User: A methionine on one helix of my target, a Nitrososphaera output domain-containing protein, lies against the framework of a nanobody binder.

Target sequence: MFQTNISVLVDAMLQNVRATLGREAYDVVMSKIIGDYFGESMDIREAIMCRPELFETAFLELLGQMGIILLSKSLAETCPESIGMQYSKRGDFARYITALYST

Starting nanobody: QVQLQESGGGLVQPGGSLRLSCAASGSISSSDLVGWYRQAPGKQREPVAISLSGGATEYAEPVKGRFTISRDNAQNKVYLQMNSLKPEDTAVYYCWLFNVRTAENSWGQGTQVTVSS

In silico complex, binder last:
């Protein structure tokens, strides 16, 4: 699988999350996730691509169940209708990222 | 530290309307996230509505088209207009704030909404 496809889709998703939260809230949320759950030098794209379950856990721990609404919006706007995945509960984000590896 | 206080709850008949208010003790930044949760008896607290920076809003499916969140940053207030209320909307409603400066969540004490004939 070309890493380029996954990287492009993760970048598009991150841009949607950033547009949804706003730049300042996005920067704070992502910095807190990396600092608390990964490590200061870890890139957020790498965190999502390599450990999507941990990223999802961190995101939902920080924002609570509001995070489900935000991820659902961001994935719906990023995923072309063809994948057929709908984010509705914890675990769906990790399944989405894993499915991208199969394409 | 921001403290949140809800008001406007009460008893209402099915099909009725209520407007909830949330007063913040400090400034709400345009970058802060604000919203409403609710908790029905015997259930987990669930998100209802969120107001995002830039004015975008999102809603949980059961309330789309019936509830409207708004915010007045100048007055440090958040509102939830609830129309076409159903018995299933009976819950304690909580104001919620994610403070961008501190990366912390704040909650109000809650206001009871009861929809019953």
């Amino acid at each position: 699988m070309f890493q380029t496809n996954i990287s492009v889709l993760v970048d598009a998703m991150l841009q949607n999350v950033r547009a949804t939260l706003g730049r300042e809230a996005y920067d704070v949320v992502m910095s807190k996730i990396i600092g608390d759950y990964f490590g200061e030098s870890m890139d957020i794209r790498e965190a999502i691509m390599c450990r999507p379950e941990l990223f999802e856990t961190a995101f939902l721990e920080l924002l609570g169940q509001m995070g489900i609404i935000l991820l659902s919006k961001s994935l719906a706007e990023t995923c072309p209708e063809s994948i057929g995945m709908q984010y509705s509960k914890r675990g769906d984000f990790a399944r989405y990222i894993t499915a991208l590896y199969s394409t | 530290q921001v403290q949140l206080q809800e008001s406007g709850g009460g008893l209402v008949q099915p099909g009725g309307s209520l407007r909830l208010s949330c007063a913040a003790s400090g400034s709400i930044s345009s970058s802060d996230l604000v919203g409403w949760y609710r908790q029905a008896p015997g259930k987990q607290r669930e998100p209802v509505a969120i107001s995002l920076s830039g004015g975008a809003t999102e809603y949980a499916e059961p309330v789309k088209g019936r509830f409207t969140i708004s915010r007045d940053n100048a007055q440090n207030k958040v509102y939830l207009q609830m129309n076409s209320l159903k018995p299933e909307d009976t819950a304690v409603y909580y104001c919620w704030l994610f403070n961008v400066r501190t990366a912390e969540n704040s909650w109000g004490q809650g206001t009871q909404v009861t929809v019953s004939s």

How do the two meet?

Expert: That methionine is M66, numbering sequentially along each chain rather than by an antibody scheme. The binder surrounds it with Y37 and P47 from the framework, I50 from CDR2 and W96 from CDR3. The structures here are computed rather than measured, as is every verdict on whether a mutation strengthens, weakens or preserves binding. Each variant is built on and compared with the incumbent, the best design so far.

User: The binder's I50 rests against target M66 and L70. Is I50F predicted to be tolerated without loss of affinity?

Expert: No, predicted affinity is lost. The ring keeps M66 but trades L70 for target I69, while binder P47 loses M66 and binder L52 loses L70. The extra bulk probably displaces its neighbours.

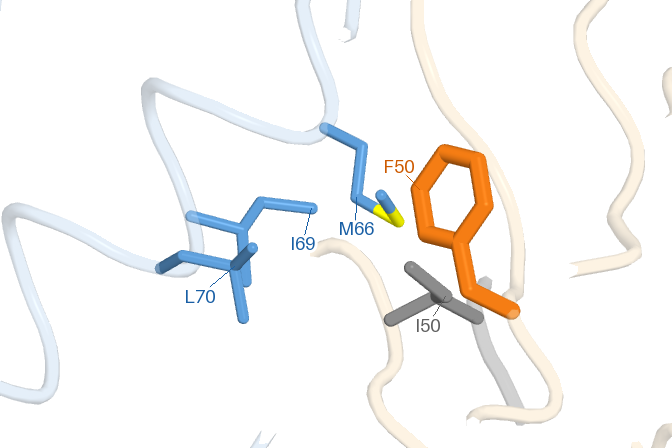
I50F beside target M66, I69 and L70, with the old side chain gray, the new one orange and target residues blue. Here and below, any dashes link polar atoms that lie close in one sampled model; the text counts only contacts that most of the models share.

User: F98 in CDR3 nestles against target V29, L62 and L63. Is the F98I variant expected to bind more tightly than the incumbent?

Expert: No, predicted binding is far weaker, and no reliable bound arrangement emerges. Isoleucine is hydrophobic too, but may lack the reach and flat face needed to span this patch.

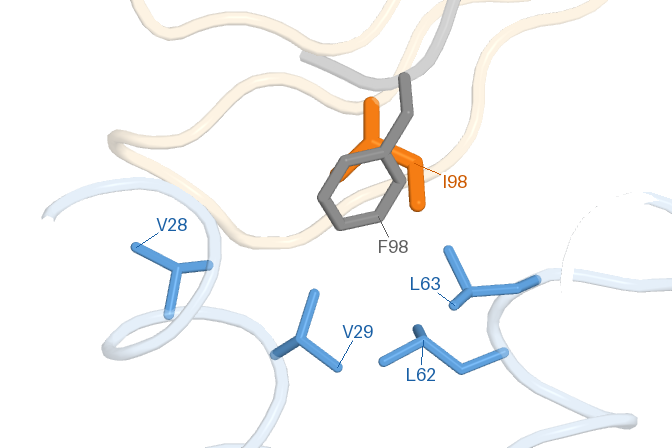
F98I with target V28, V29, L62 and L63.

User: Back at the binder's I50, against target M66 and L70, can I50V be regarded as beneficial?

Expert: Yes, it is predicted to be beneficial, and this variant becomes the incumbent. Valine touches only M66, and binder S53 loses its hydrogen bond to the backbone of target L21. Lost contacts do not explain a gain, though a smaller side chain may let the surfaces settle more comfortably.

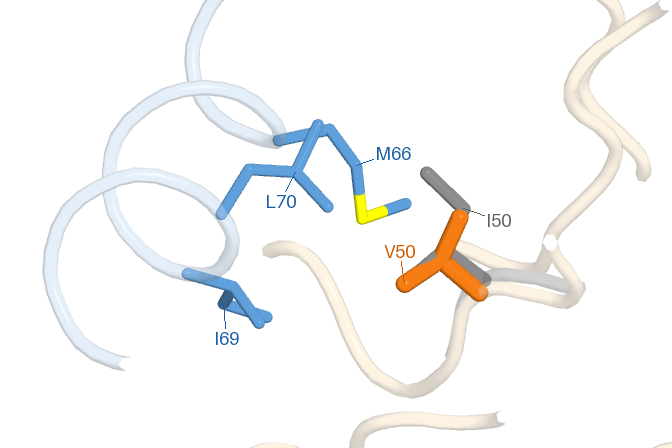
I50V with target M66, I69 and L70.

User: S31 in CDR1 touches and hydrogen-bonds to target E24. How does S31D alter the interaction?

Expert: The modelled interaction is greatly diminished. Aspartate still touches E24, but the hydrogen bond gives way to two neighbouring negative charges, which probably repel.

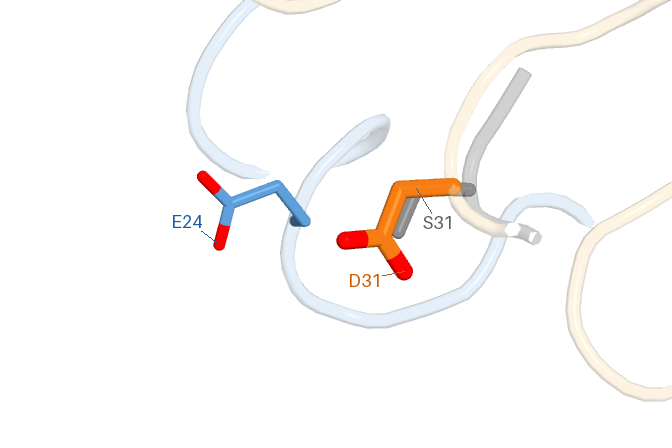
S31D with target E24.

User: Is F98L, replacing the binder's ring against target V29, L62 and L63, tolerated without loss of predicted affinity?

Expert: No, computed affinity falls steeply. Leucine retains only L63, and the binder's hydrogen bonds to target E24 and L62 disappear. New bonds from binder S53 to the backbone of target L21 apparently cannot compensate for an underfilled patch.

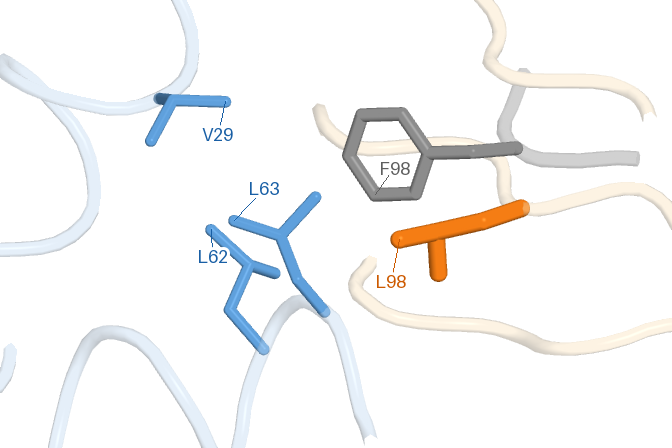
F98L with target V29, L62 and L63.

User: The binder's V50 touches target M66. Does the V50H variant bind more tightly in the predictions?

Expert: No, modelled binding is weaker. Histidine still meets M66, and binder L52 now does too, but binder Y37 and P47 lose their packing against it. A larger, more polar ring seems to disturb the cluster around the methionine.

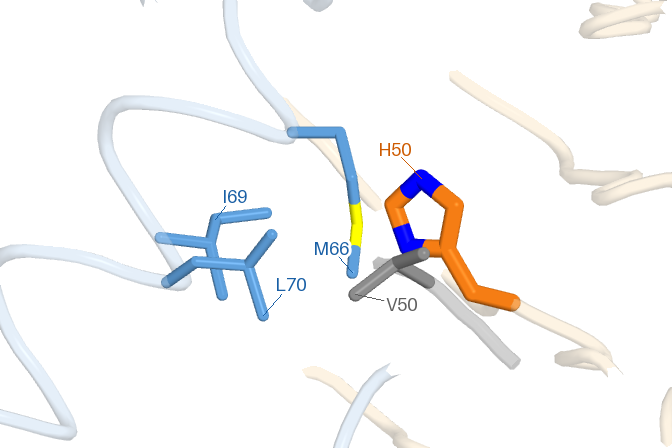
V50H with target M66, I69 and L70.

User: A103 in CDR3 lies against target K32. Can A103D be considered beneficial for engaging the target?

Expert: No, it is predicted to be highly detrimental. The binder cannot be placed with confidence, so there are no contacts to explain why. Aspartate might seem a natural partner for lysine, but stripping water from a charge can cost more than pairing returns.

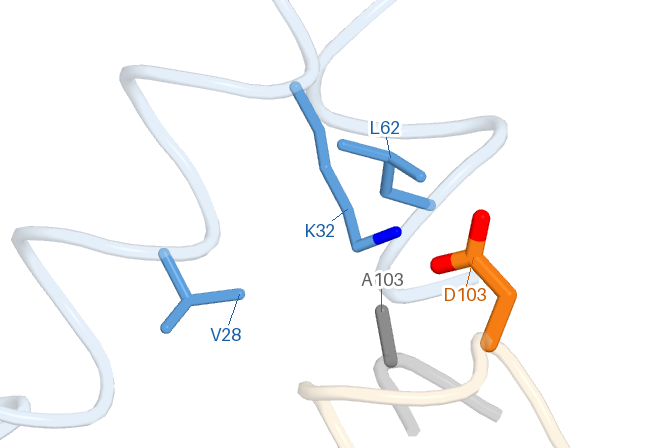
A103D with target V28, K32 and L62.

User: What does F98P do to the interaction, given that the binder's F98 covers target V29, L62 and L63?

Expert: The computed interaction is sharply diminished, with no dependable docking geometry. Proline removes the aromatic ring and constrains the backbone, and either could be responsible.

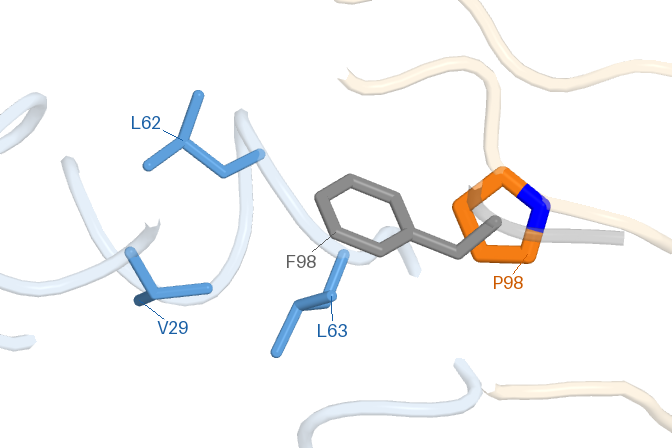
F98P laid onto the earlier design's pose, with target V29, L62 and L63.

User: Y59 in CDR2 only grazes target I69. Is Y59N expected to be tolerated without loss of affinity?

Expert: Yes, and predicted affinity even improves, so the incumbent now carries I50V+Y59N. Asparagine makes no lasting contact with the target, and binder L52 loses target L70. The contacts do not account for this improvement.

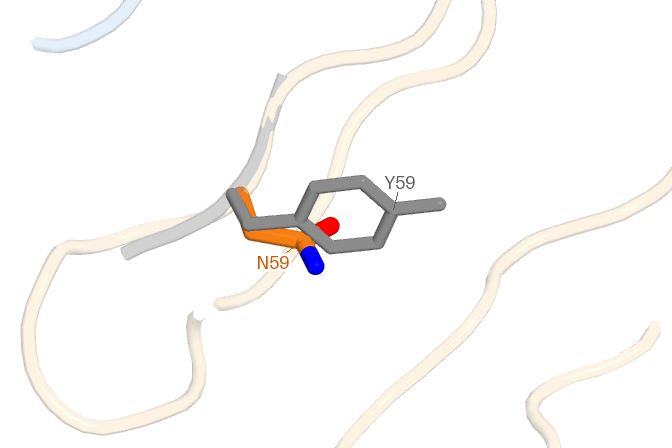
Y59N, with no target residue close enough to be drawn.

User: E58 in CDR2 leans on target I69 and K73, forming a salt bridge with the latter. Is the E58K variant predicted to bind more tightly than the incumbent?

Expert: No, predicted binding is much weaker. Lysine keeps I69 but loses K73 altogether. Reversing the charge probably turns an attraction into a repulsion.

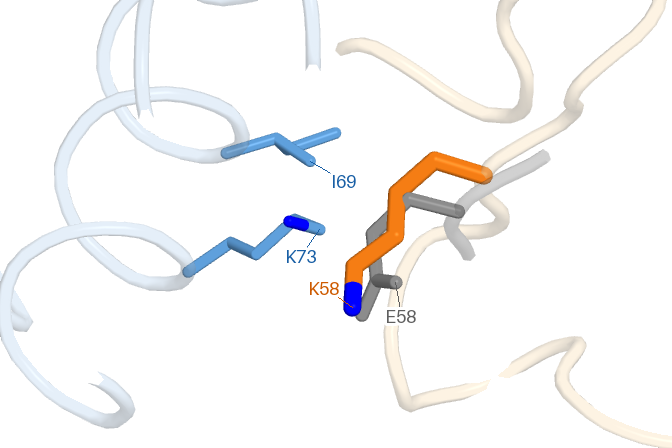
E58K with target I69 and K73.

User: In this incumbent, F98 still meets target V29, L62 and L63. Can F98L be regarded as beneficial here?

Expert: No, it is again computed to be severely detrimental. This time no trustworthy complex emerges, which suggests that Y59N does nothing to relieve the need for the ring.

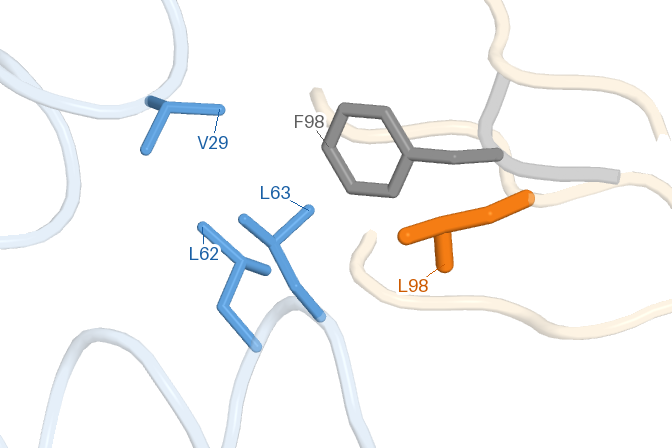
F98L with target V29, L62 and L63.

User: The binder's V50 contacts only target M66. State how the reversion V50I alters the interaction.

Expert: The predicted interaction is diminished. Isoleucine regains target L70, while binder Y37 stops packing against target Q65. Even one extra carbon may crowd this spot, so an added contact need not be an advantage.

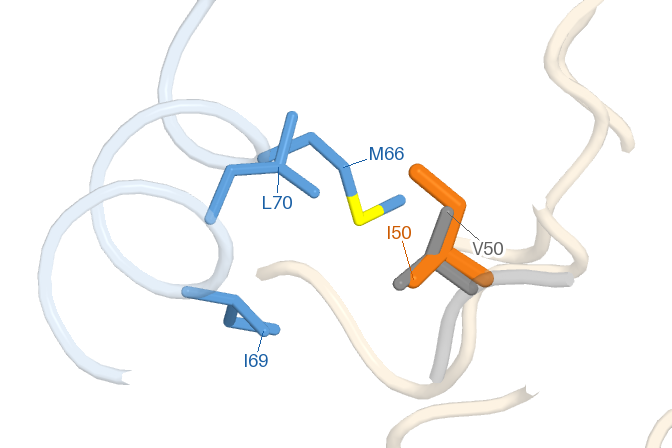
V50I with target M66, I69 and L70.

User: N105 in CDR3 hydrogen-bonds to the backbone of target L62. Is N105L tolerated without loss of computed affinity?

Expert: No, a great deal of predicted affinity is lost. Leucine touches target L63, but its side chain cannot form a hydrogen bond. Hydrophobic contact appears a poor substitute for that polar anchor at the end of a helix.

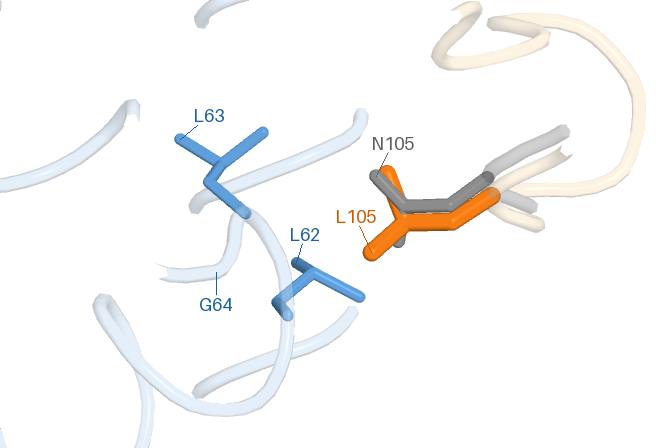
N105L with target L62, L63 and G64.

User: L33 in CDR1 lightly brushes target L21, A25, L63 and L70. Should the L33Q variant be expected to bind more tightly?

Expert: No, computed binding is far weaker. Glutamine does gain a hydrogen bond to the backbone of L21, but that probably fails to repay the cost of placing a polar amide among hydrophobic side chains.

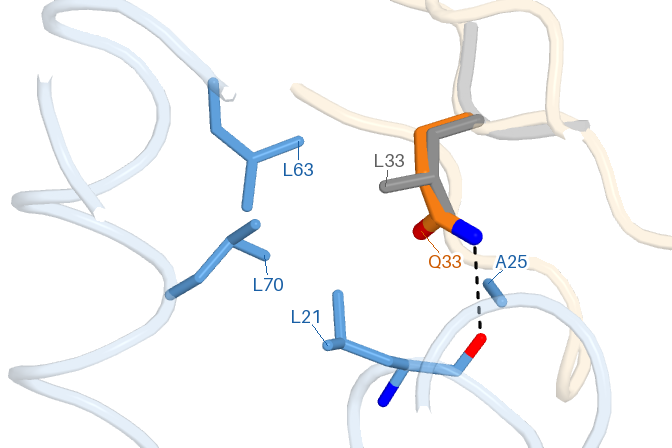
L33Q with target L21, A25, L63 and L70.

User: The binder's E58 touches target I69 and pairs with target K73. Does E58Y count as beneficial?

Expert: No, it is predicted to be strongly detrimental. Tyrosine reaches target M66 and I69 but abandons K73, and binder Y37 loses much of its hold on target Q65 and M66. As with E58K, the missing salt bridge is a likely cause.

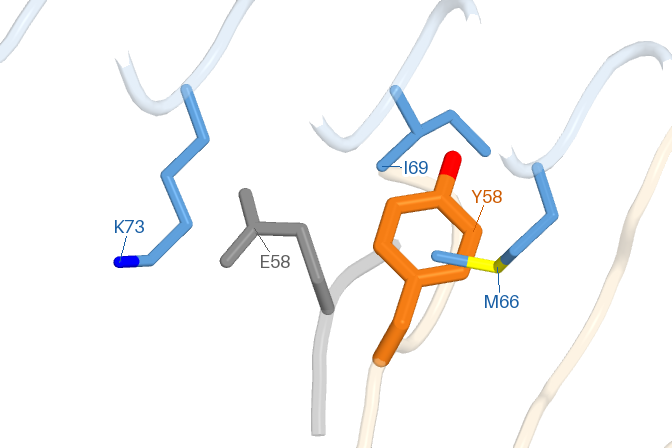
E58Y with target M66, I69 and K73.

User: G35 in CDR1 scarcely reaches target M66. How does G35Y change the interaction?

Expert: The modelled interaction is greatly diminished. Tyrosine presses against M66 and some contacts appear elsewhere, but binder Y37 loses its packing on M66, as does binder E58 on target I69 and K73. Glycine probably leaves room that the interface needs.

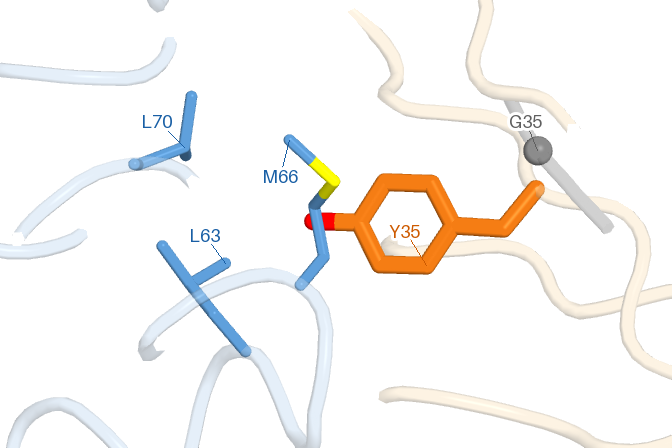
G35Y with target L63, M66 and L70.

User: Is F98N, where the binder meets target V29, L62 and L63, predicted to preserve affinity?

Expert: No, predicted affinity drops heavily, and the binder finds no convincing placement. A small polar amide presumably cannot cover this hydrophobic patch.

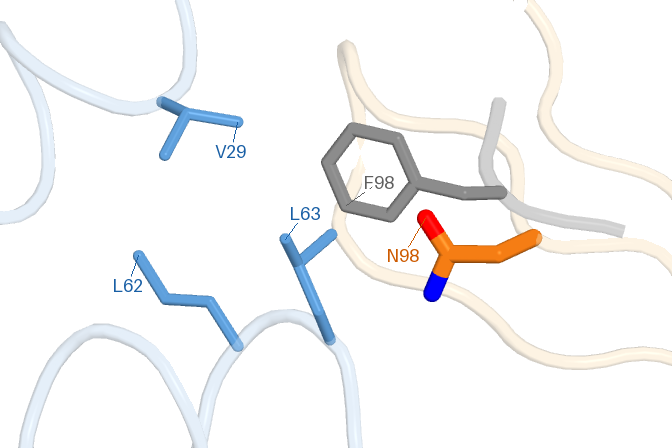
F98N with target V29, L62 and L63.

User: The binder's L33 only skims target L21, A25, L63 and L70. Is the L33F variant modelled to bind more tightly than the incumbent?

Expert: No, modelled binding is much weaker. The ring makes firmer contact with L21, A25 and L63, but binder Y37 loses target Q65 and binder F98 loses target V29. Filling this space may lever other anchors out of place.

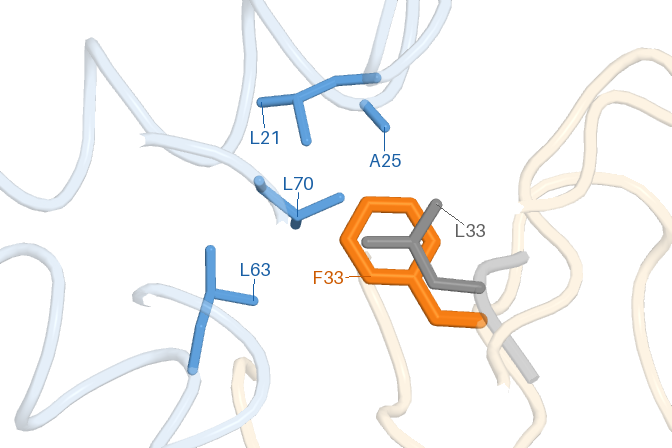
L33F with target L21, A25, L63 and L70.

User: The binder's N105 bonds to the backbone of target L62. Can N105D be regarded as beneficial?

Expert: No, it is predicted to be detrimental. Aspartate holds no stable contact with the target, and binder Y37 loses target Q65. Although shaped like asparagine, aspartate cannot donate a hydrogen bond to a backbone carbonyl, a shortcoming it shares with leucine and the likely cause.

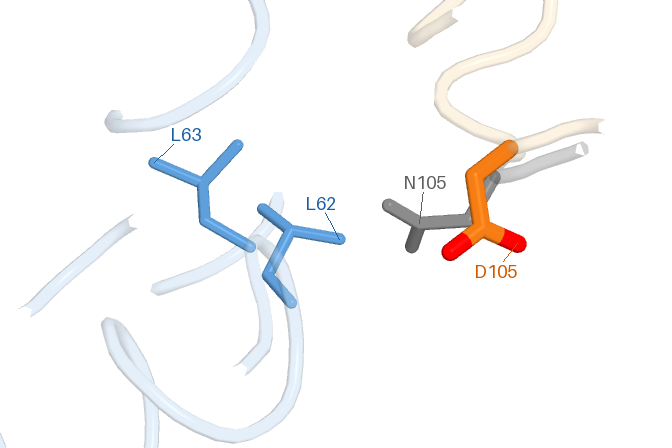
N105D with target L62 and L63.

User: Which design is best overall?

Expert: The I50V+Y59N variant, which is predicted to bind far better than the starting nanobody, although confidence in its modelled interface is only moderate.

Final sequence: QVQLQESGGGLVQPGGSLRLSCAASGSISSSDLVGWYRQAPGKQREPVAVSLSGGATENAEPVKGRFTISRDNAQNKVYLQMNSLKPEDTAVYYCWLFNVRTAENSWGQGTQVTVSS

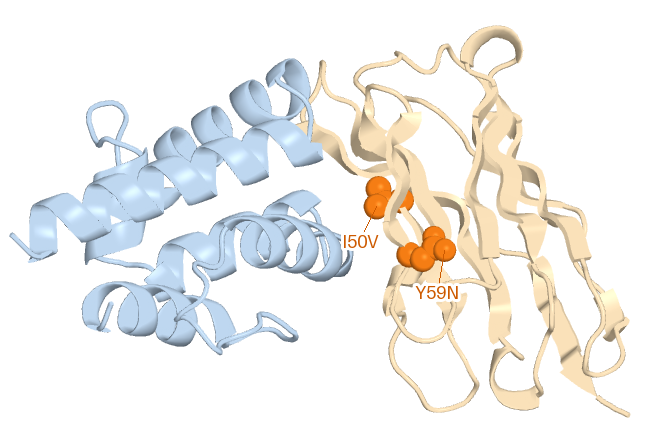
The whole final complex, with the target pale blue, the binder pale orange and the binder's V50 and N59 side chains as orange spheres.

User: What does this target want from a binder?

Expert: The predictions favor two hydrophobic anchors. Binder Y37, P47, V50 and W96 enclose target M66, with valine preferred at position 50 over isoleucine, histidine or phenylalanine. Binder F98 spans target V29, L62 and L63, where every replacement tried, none of them aromatic, fares far worse.

Around these anchors, the predictions favor matched polar partners: the binder's neutral S31 beside target E24, its acidic E58 opposite target K73, and its N105 as a hydrogen-bond donor to the backbone of target L62. They also prefer asparagine to tyrosine at binder position 59, for reasons that remain unclear.

On the binder, they argue against aspartate at positions 31 and 103, a bulky replacement for G35, and a polar or larger replacement for L33. Above all, they disfavor adding contacts at the expense of the existing anchors.